# Mutating a minibinder against a Thermocrinis DUF86 domain-containing protein

Target, a DUF86 domain-containing protein from Thermocrinis: MSKKRKDWRLYLLDMLECIKRIENYVEGLSYEQFLMDDKTKDAVVRNIEIIGEAARNIPKEIQTRYSHIPWAEIISTRHVIAHDYFDLDYEIIWSIIVQDIPVLKRELELILKEINNQPSFDL

Starting binder, 65 residues: PPPPPISEAEAVEVVLRKQRRFRSDFVPWSDFHEFRLRGLTPEAVVRVAEAAKREYRREAAARRQ

Here is the predicted structure of the unmutated complex.
Amino acid sequence: MSKKRKDWRLYLLDMLECIKRIENYVEGLSYEQFLMDDKTKDAVVRNIEIIGEAARNIPKEIQTRYSHIPWAEIISTRHVIAHDYFDLDYEIIWSIIVQDIPVLKRELELILKEINNQPSFDL
Amino acid sequence: PPPPPISEAEAVEVVLRKQRRFRSDFVPWSDFHEFRLRGLTPEAVVRVAEAAKREYRREAAARRQ
Repeated sequence: MSKKRKDWRLYLLDMLECIKRIENYVEGLSYEQFLMDDKTKDAVVRNIEIIGEAARNIPKEIQTRYSHIPWAEIISTRHVIAHDYFDLDYEIIWSIIVQDIPVLKRELELILKEINNQPSFDL
Repeated sequence: PPPPPISEAEAVEVVLRKQRRFRSDFVPWSDFHEFRLRGLTPEAVVRVAEAAKREYRREAAARRQ
């Protein structure tokens, strides 16, 4: 069992866990309801930031192999959504939730499926 | 059926319109996926993202003056 393969798979799982948390937090909400819910906004932002940090730990070789995933943009999400501590761009955050998260979820699930079907997967 | 092909120039404009609306150099993650489906290589999608950010930042700097 390769230690390197095990380590970065855990970061993919962390990203998927954060995605599932975001989905649960916003389930059934409209944008206007989201904007009025400070706890949910804070929880979503925290999980988006964790997704970026987990993505930073994915080896470059893996990022290149799955180059259709925008790793650099995901990694840098913090500075896009948090201009300062009290001036977050919730329109962008909502766009990430509704448009980007579903696509990322599917792409990460496909990576995990590929890895699980190839026990001798090497970097 | 697959969406129609897109050129790099068209893709930059798609991103830039969203950046102007958001007032941010944010490049939507789902646009990368969409542009790949519409025929751009990974290298081309990276070029699109960099070009859109560069143009948006240039426009934003000009507005502050």

The site is mostly helical. On the target, Pro70, Ile74, Val80, Ile92, Ile96, Val103 and Leu104 supply nonpolar surface, with the acidic Glu73, Glu91, Asp100 and Glu107 around it. The binder meets it with Arg21 and Phe22 from helix 1, Phe26 from the following loop, Trp29, Ser30, Phe32, His33 and Arg36 from helix 2, and Pro42 and Lys53 from helix 3.

All structures and binding outcomes here are computational estimates, and none has been measured. Each step mutates the binder and compares the result with the parent sequence, meaning the best design so far.

## 1. Val27→Lys

Val27→Lys is predicted to impair binding. This loop valine only grazes the target's Glu73, so a lysine might seem well placed for a salt bridge, but the variant has no reliable modelled pose. Such a faint original contact does little to explain the loss.

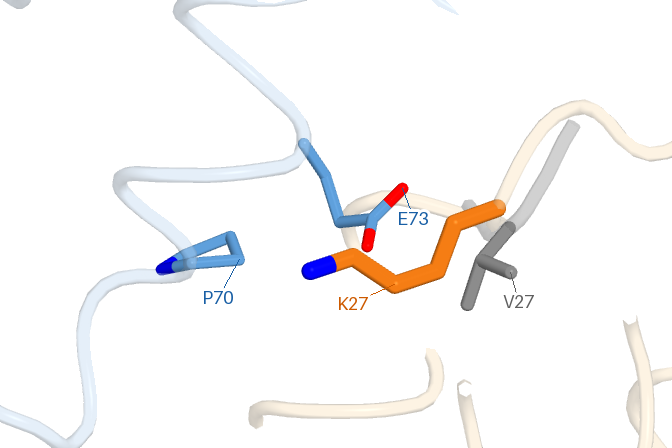
Val27→Lys laid onto the parent's pose near target Pro70 and Glu73, with the old side chain gray, the new one orange and target residues blue. Only one of the repeated predictions is pictured each time, with dashes for its possible hydrogen bonds; the text goes by what most predictions agree on, which may be fewer bonds.

## 2. Phe26→Leu

Predicted affinity decreases with Phe26→Leu. The phenylalanine lies against the target's Val80, Ile92 and Ile96, whereas the leucine variant cannot be placed with confidence. Leucine is also hydrophobic, so this patch probably needs the ring's size or flat shape.

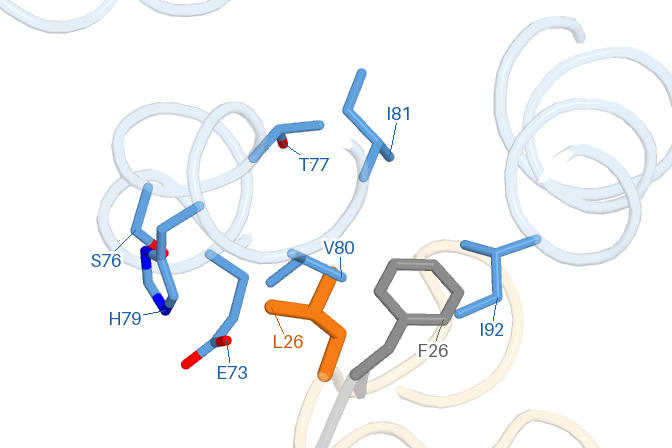
Phe26→Leu overlaid on the parent's pose, with target residues including Thr77, Val80 and Ile92.

## 3. Arg36→Glu

Changing Arg36 to Glu lowers predicted affinity. The arginine rests on the target's His68, and with glutamate the binding mode becomes uncertain. A shorter side chain may miss His68, and a negative charge may sit poorly beside this acidic site.

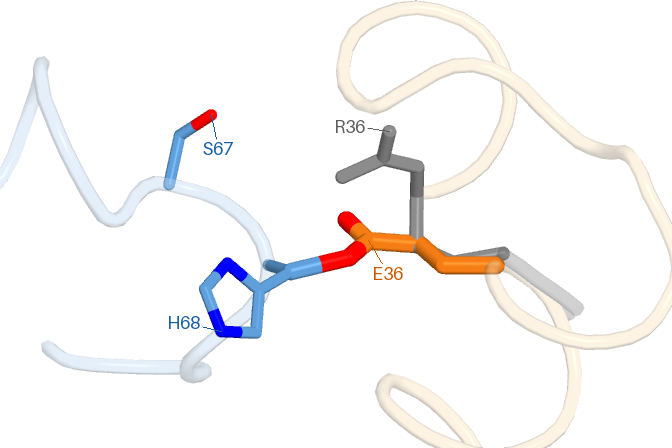
Arg36→Glu beside target Ser67 and His68.

## 4. Ala49→Leu

Ala49→Leu is predicted to weaken binding. Ala49, in helix 3, just brushes the target's Glu73, and the bulkier variant yields no dependable pose. Leucine may crowd the glutamate or the binder's own helices, though the contacts don't settle this.

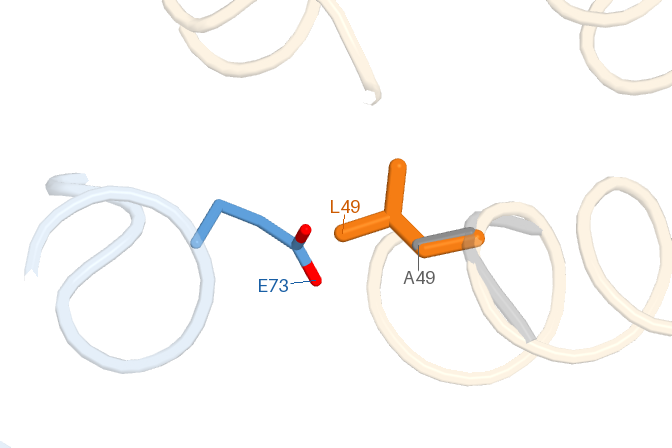
Ala49→Leu superimposed on the parent's pose next to target Glu73.

## 5. Lys53→Tyr

With Lys53→Tyr, predicted affinity decreases. The lysine forms a salt bridge from helix 3 to the target's Glu73, which a neutral tyrosine cannot reproduce. Losing that pairing is a plausible reason why the variant's position on the target is unresolved.

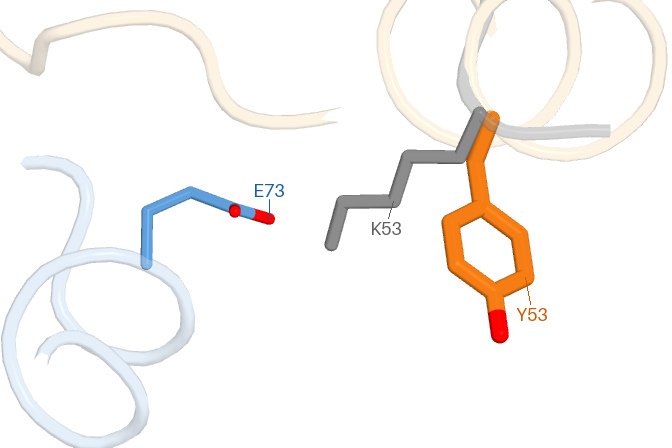
Lys53→Tyr laid onto the parent's pose, with target Glu73.

## 6. Phe32→Lys

The mutation Phe32→Lys is predicted to impair binding. Phe32 covers the target's Pro70 and Glu73, and no convincing complex emerges with lysine. Despite the nearby acid, nonpolar cover for the proline seems to matter more here than a complementary charge.

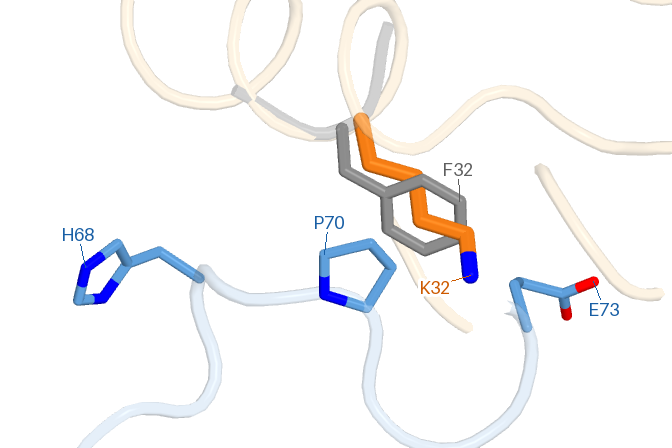
Phe32→Lys overlaid on the parent's pose near target His68, Pro70 and Glu73.

## 7. Arg21→Asn

Predicted affinity falls with Arg21→Asn. The arginine ties helix 1 to the target's Glu91 through a salt bridge, and the variant lacks a trustworthy pose. Asparagine has neither the charge nor the reach, which probably accounts for the loss.

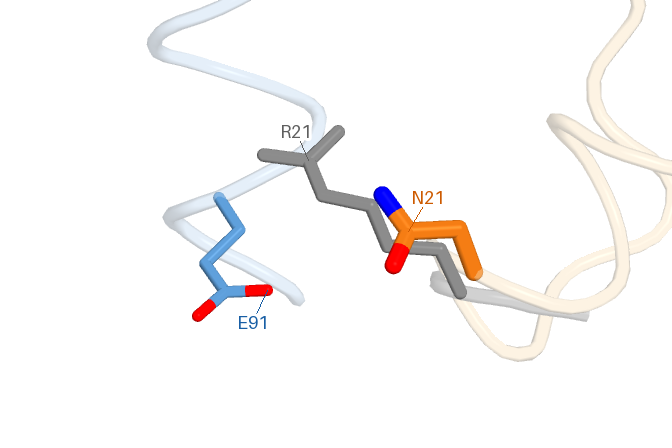
Arg21→Asn opposite target Glu91.

## 8. Phe22→Arg

Phe22→Arg is predicted to impair binding. The ring sits against the target's Glu91, Ile92 and Ser95, while the arginine variant cannot be docked reliably. A flexible, charged side chain is likely a poor cover for Ile92, even with a glutamate next door.

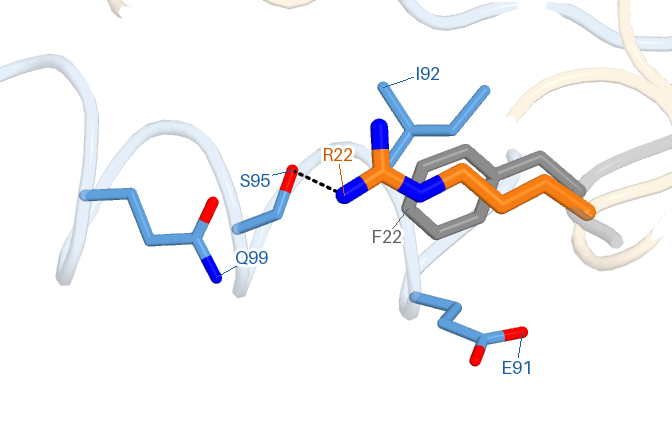
Phe22→Arg with target Glu91, Ile92, Ser95 and Gln99.

## 9. Phe22→Trp

Phe22→Trp is predicted to improve binding. Tryptophan lies against the target's Glu91, Ile92 and Ser95, just as phenylalanine does. Since the partners are unchanged, the gain probably comes from the larger ring covering them more fully. This variant becomes the parent sequence.

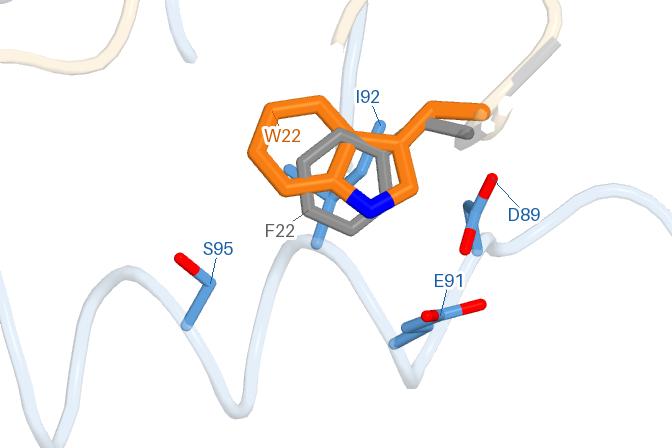
Phe22→Trp with target Asp89, Glu91, Ile92 and Ser95.

## 10. His33→Glu

Predicted affinity increases with His33→Glu. The histidine touches the target's Val103 and hydrogen-bonds to Glu107. Glutamate keeps the Val103 contact and trades the hydrogen bond for a salt bridge with the target's Arg106. That pairing appears to outweigh having a like charge close to Glu107. The parent sequence now carries Trp22 and Glu33.

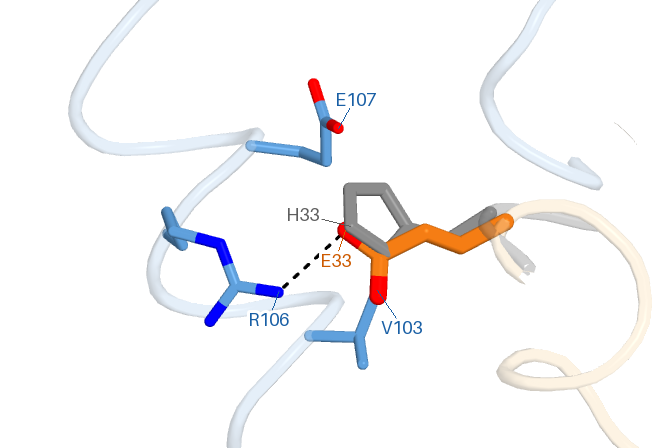
His33→Glu among target Val103, Arg106 and Glu107.

## 11. Ser30→Leu

Ser30→Leu sharply decreases predicted affinity. The serine nestles against the target's Asp100, hydrogen-bonding to it through both side chain and backbone, and the leucine variant has no credible pose. Leucine lacks the hydroxyl, and its bulk may also push the start of helix 2 away from the aspartate.

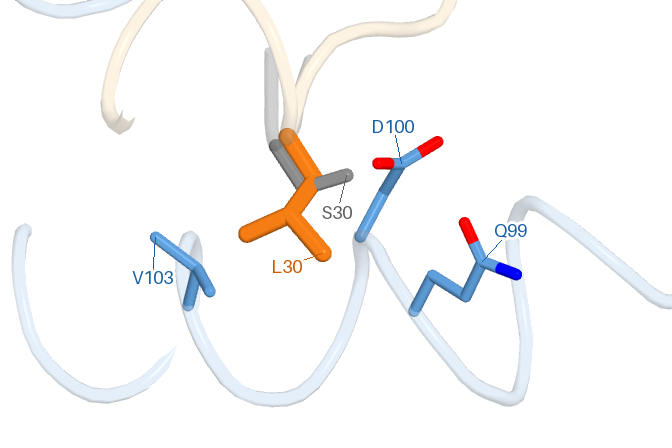
Ser30→Leu facing target Gln99, Asp100 and Val103.

## 12. Phe32→Met

Phe32→Met leaves predicted affinity about the same. Methionine takes over the ring's packing against the target's Pro70 and Glu73, and the binder's Ser30 picks up a contact with Gln99. Together with step 6, this suggests the position needs a sizeable nonpolar group that need not be aromatic. With no clear gain, the parent sequence keeps Phe32.

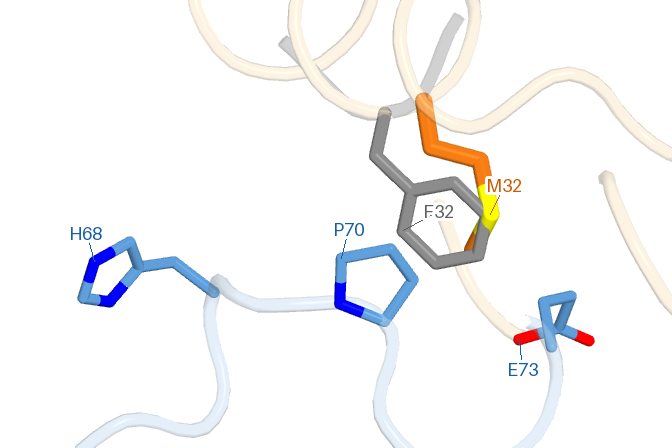
Phe32→Met beside target His68, Pro70 and Glu73.

## 13. Arg36→Ala

Arg36→Ala is predicted to impair binding severely. In the current parent, the arginine both leans on the target's His68 and hydrogen-bonds to its backbone. Alanine is too short for either role, and the modelled complex becomes unreliable. Since no acid is introduced this time, losing the arginine seems costly in itself.

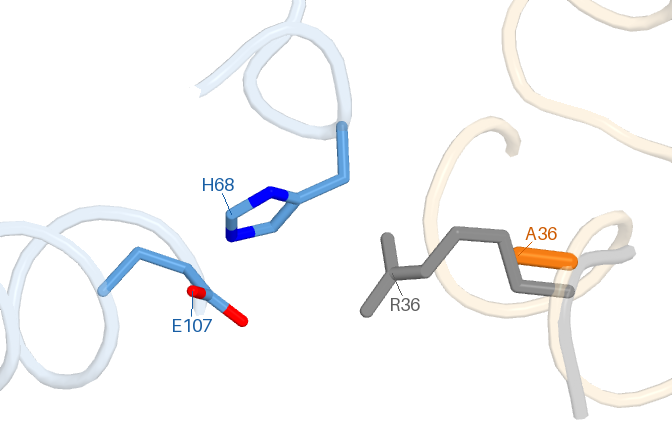
Arg36→Ala with target His68 and Glu107.

## 14. Trp22→Leu

Predicted affinity decreases with Trp22→Leu. Leucine still touches the target's Glu91 but gives up tryptophan's packing on Ile92 and Ser95. Hydrophobicity alone appears insufficient, as the side chain must also be broad enough to span this stretch of helix.

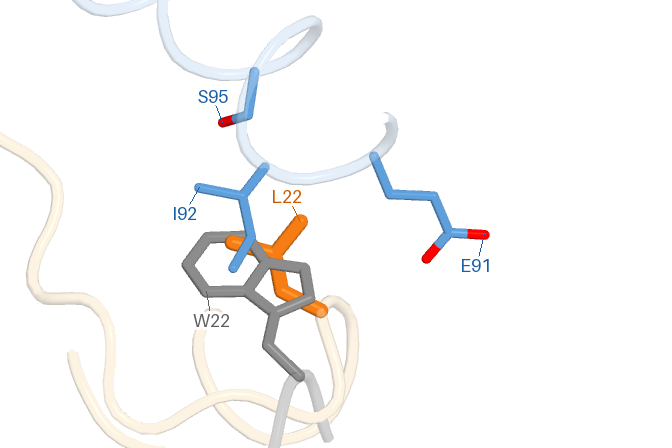
Trp22→Leu against target Glu91, Ile92 and Ser95.

## 15. Arg36→Asn

A large drop in predicted affinity follows Arg36→Asn. The arginine's packing and backbone hydrogen bond with the target's His68 give way to an ill-defined pose. Asparagine can donate hydrogen bonds, but probably not from this distance. The glutamate, alanine and asparagine results all point to a need for length, positive charge or both.

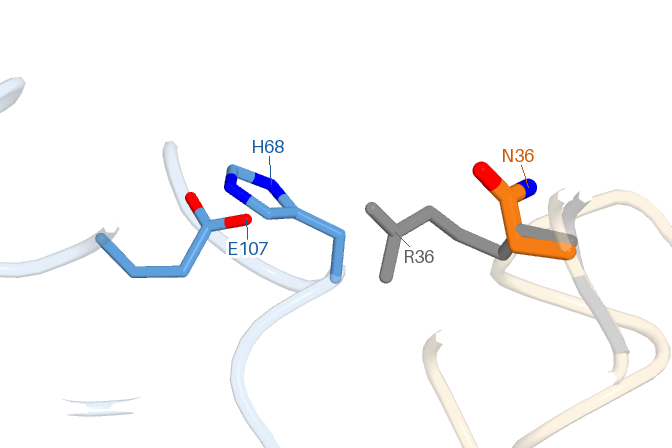
Arg36→Asn superimposed on the parent's pose, with target His68 and Glu107.

## 16. Trp22→Arg

Trp22→Arg is predicted to impair binding greatly. In place of the ring's packing on the target's Glu91, Ile92 and Ser95, arginine only skims Asp89, Ile92, Ser95 and Gln99. The binder's Arg21 also loses its salt bridge to Glu91, so the aromatic ring may help hold its neighbour in position.

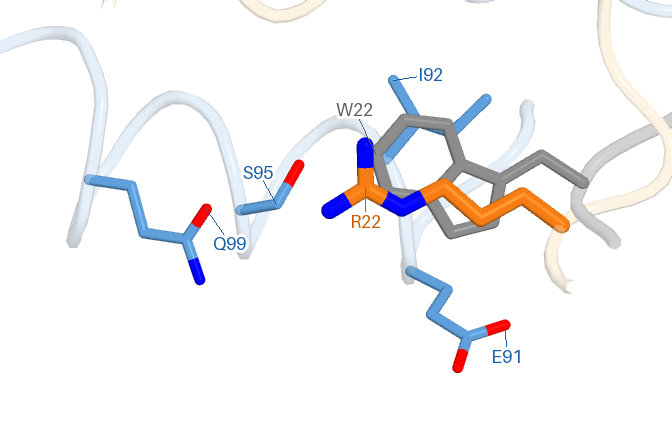
Trp22→Arg near target Glu91, Ile92, Ser95 and Gln99.

## 17. Val46→Arg

Val46→Arg increases predicted affinity. Neither residue at this helix 3 position makes a lasting contact with the target, though the binder's Lys53 now packs against Glu73 as well as pairing with it. The effect may be indirect, through a small shift of the helix or added positive charge near an acidic surface. Arg46 joins Trp22 and Glu33 in the parent sequence.

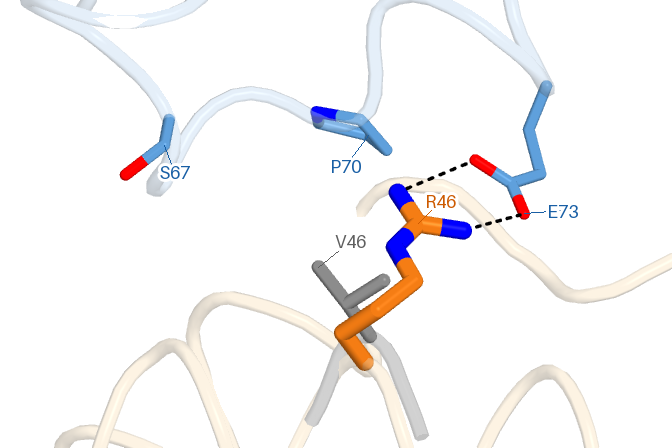
Val46→Arg with target Ser67, Pro70 and Glu73.

## 18. Phe32→Asn

With Phe32→Asn, predicted affinity decreases steeply. Asparagine keeps the contact with the target's Pro70 but loses Glu73. Elsewhere in the binder, Lys53 stops packing on Glu73, and Arg36 loses the salt bridge to Glu107 that it makes in this parent.

New contacts from the binder's Val27 to Glu73 and Trp29 to Thr77, the latter a hydrogen bond, do not compensate. A small polar residue seems to let the interface settle less favorably than a large nonpolar one does.

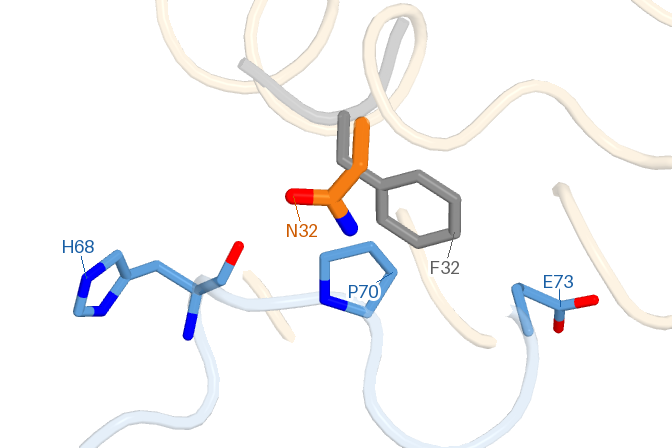
Phe32→Asn next to target His68, Pro70 and Glu73.

## 19. Arg46→Ile

Arg46→Ile is predicted to impair binding. Isoleucine lightly touches the target's Ser67, where arginine has no stable partner, but the binder's Lys53 loses its packing on Glu73. That packing appears with arginine and is absent with valine or isoleucine, which supports an indirect role for position 46 without revealing the mechanism. Arg46 stays.

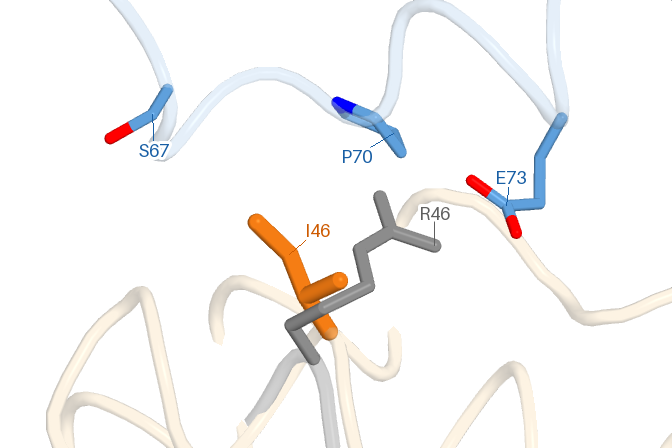
Arg46→Ile with target Ser67, Pro70 and Glu73.

## The final design

The best design carries Phe22→Trp/His33→Glu/Val46→Arg. Its predicted binding is far better than that of the starting binder, and its interface is modelled with confidence.

Final sequence: PPPPPISEAEAVEVVLRKQRRWRSDFVPWSDFEEFRLRGLTPEAVRRVAEAAKREYRREAAARRQ

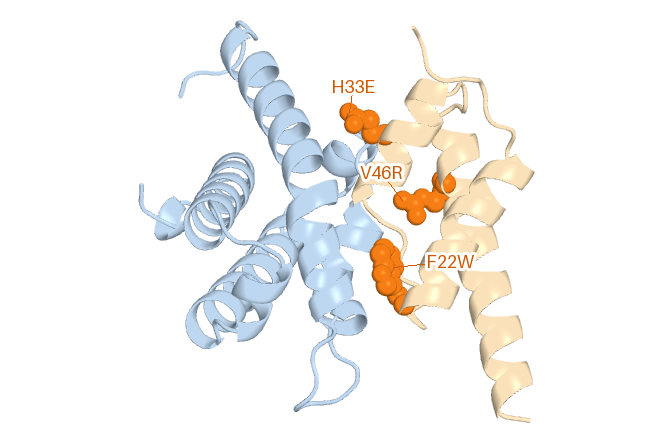
The whole final complex, with the target pale blue, the binder pale orange and the side chains that differ from the start as orange spheres.

## What this target wants from a binder

The predictions favor large nonpolar side chains across the site. Binder position 22 does best with tryptophan over the target's Glu91, Ile92 and Ser95. Position 26 prefers phenylalanine to leucine against Val80, Ile92 and Ile96, and position 32 takes phenylalanine or methionine over Pro70 and Glu73. Trp29 is never mutated, but it looks central, lying against Pro70, Glu73, Ile74, Thr77, Ile96, Asp100 and Leu104.

Around these, the models favor specific polar partners: the binder's Arg21 for the target's Glu91, Ser30 for Asp100, Glu33 for Arg106, Arg36 for His68 and Glu107, and Lys53 for Glu73. Arginine at 46 is also favored, apparently indirectly. The binder's Glu33 and Glu50 remain close to like charges, Glu107 and Glu73 respectively, and whether relieving those would help is untested.

The predictions argue against shrinking the rings at 22 and 26, putting polar or charged residues at 22 or 32, adding bulk at 30 or 49, and replacing the basic residues at 21, 36, 46 and 53. A nearby target acid is not enough reason to add a positive charge, since doing so at 22, 27 and 32 lowers predicted affinity every time.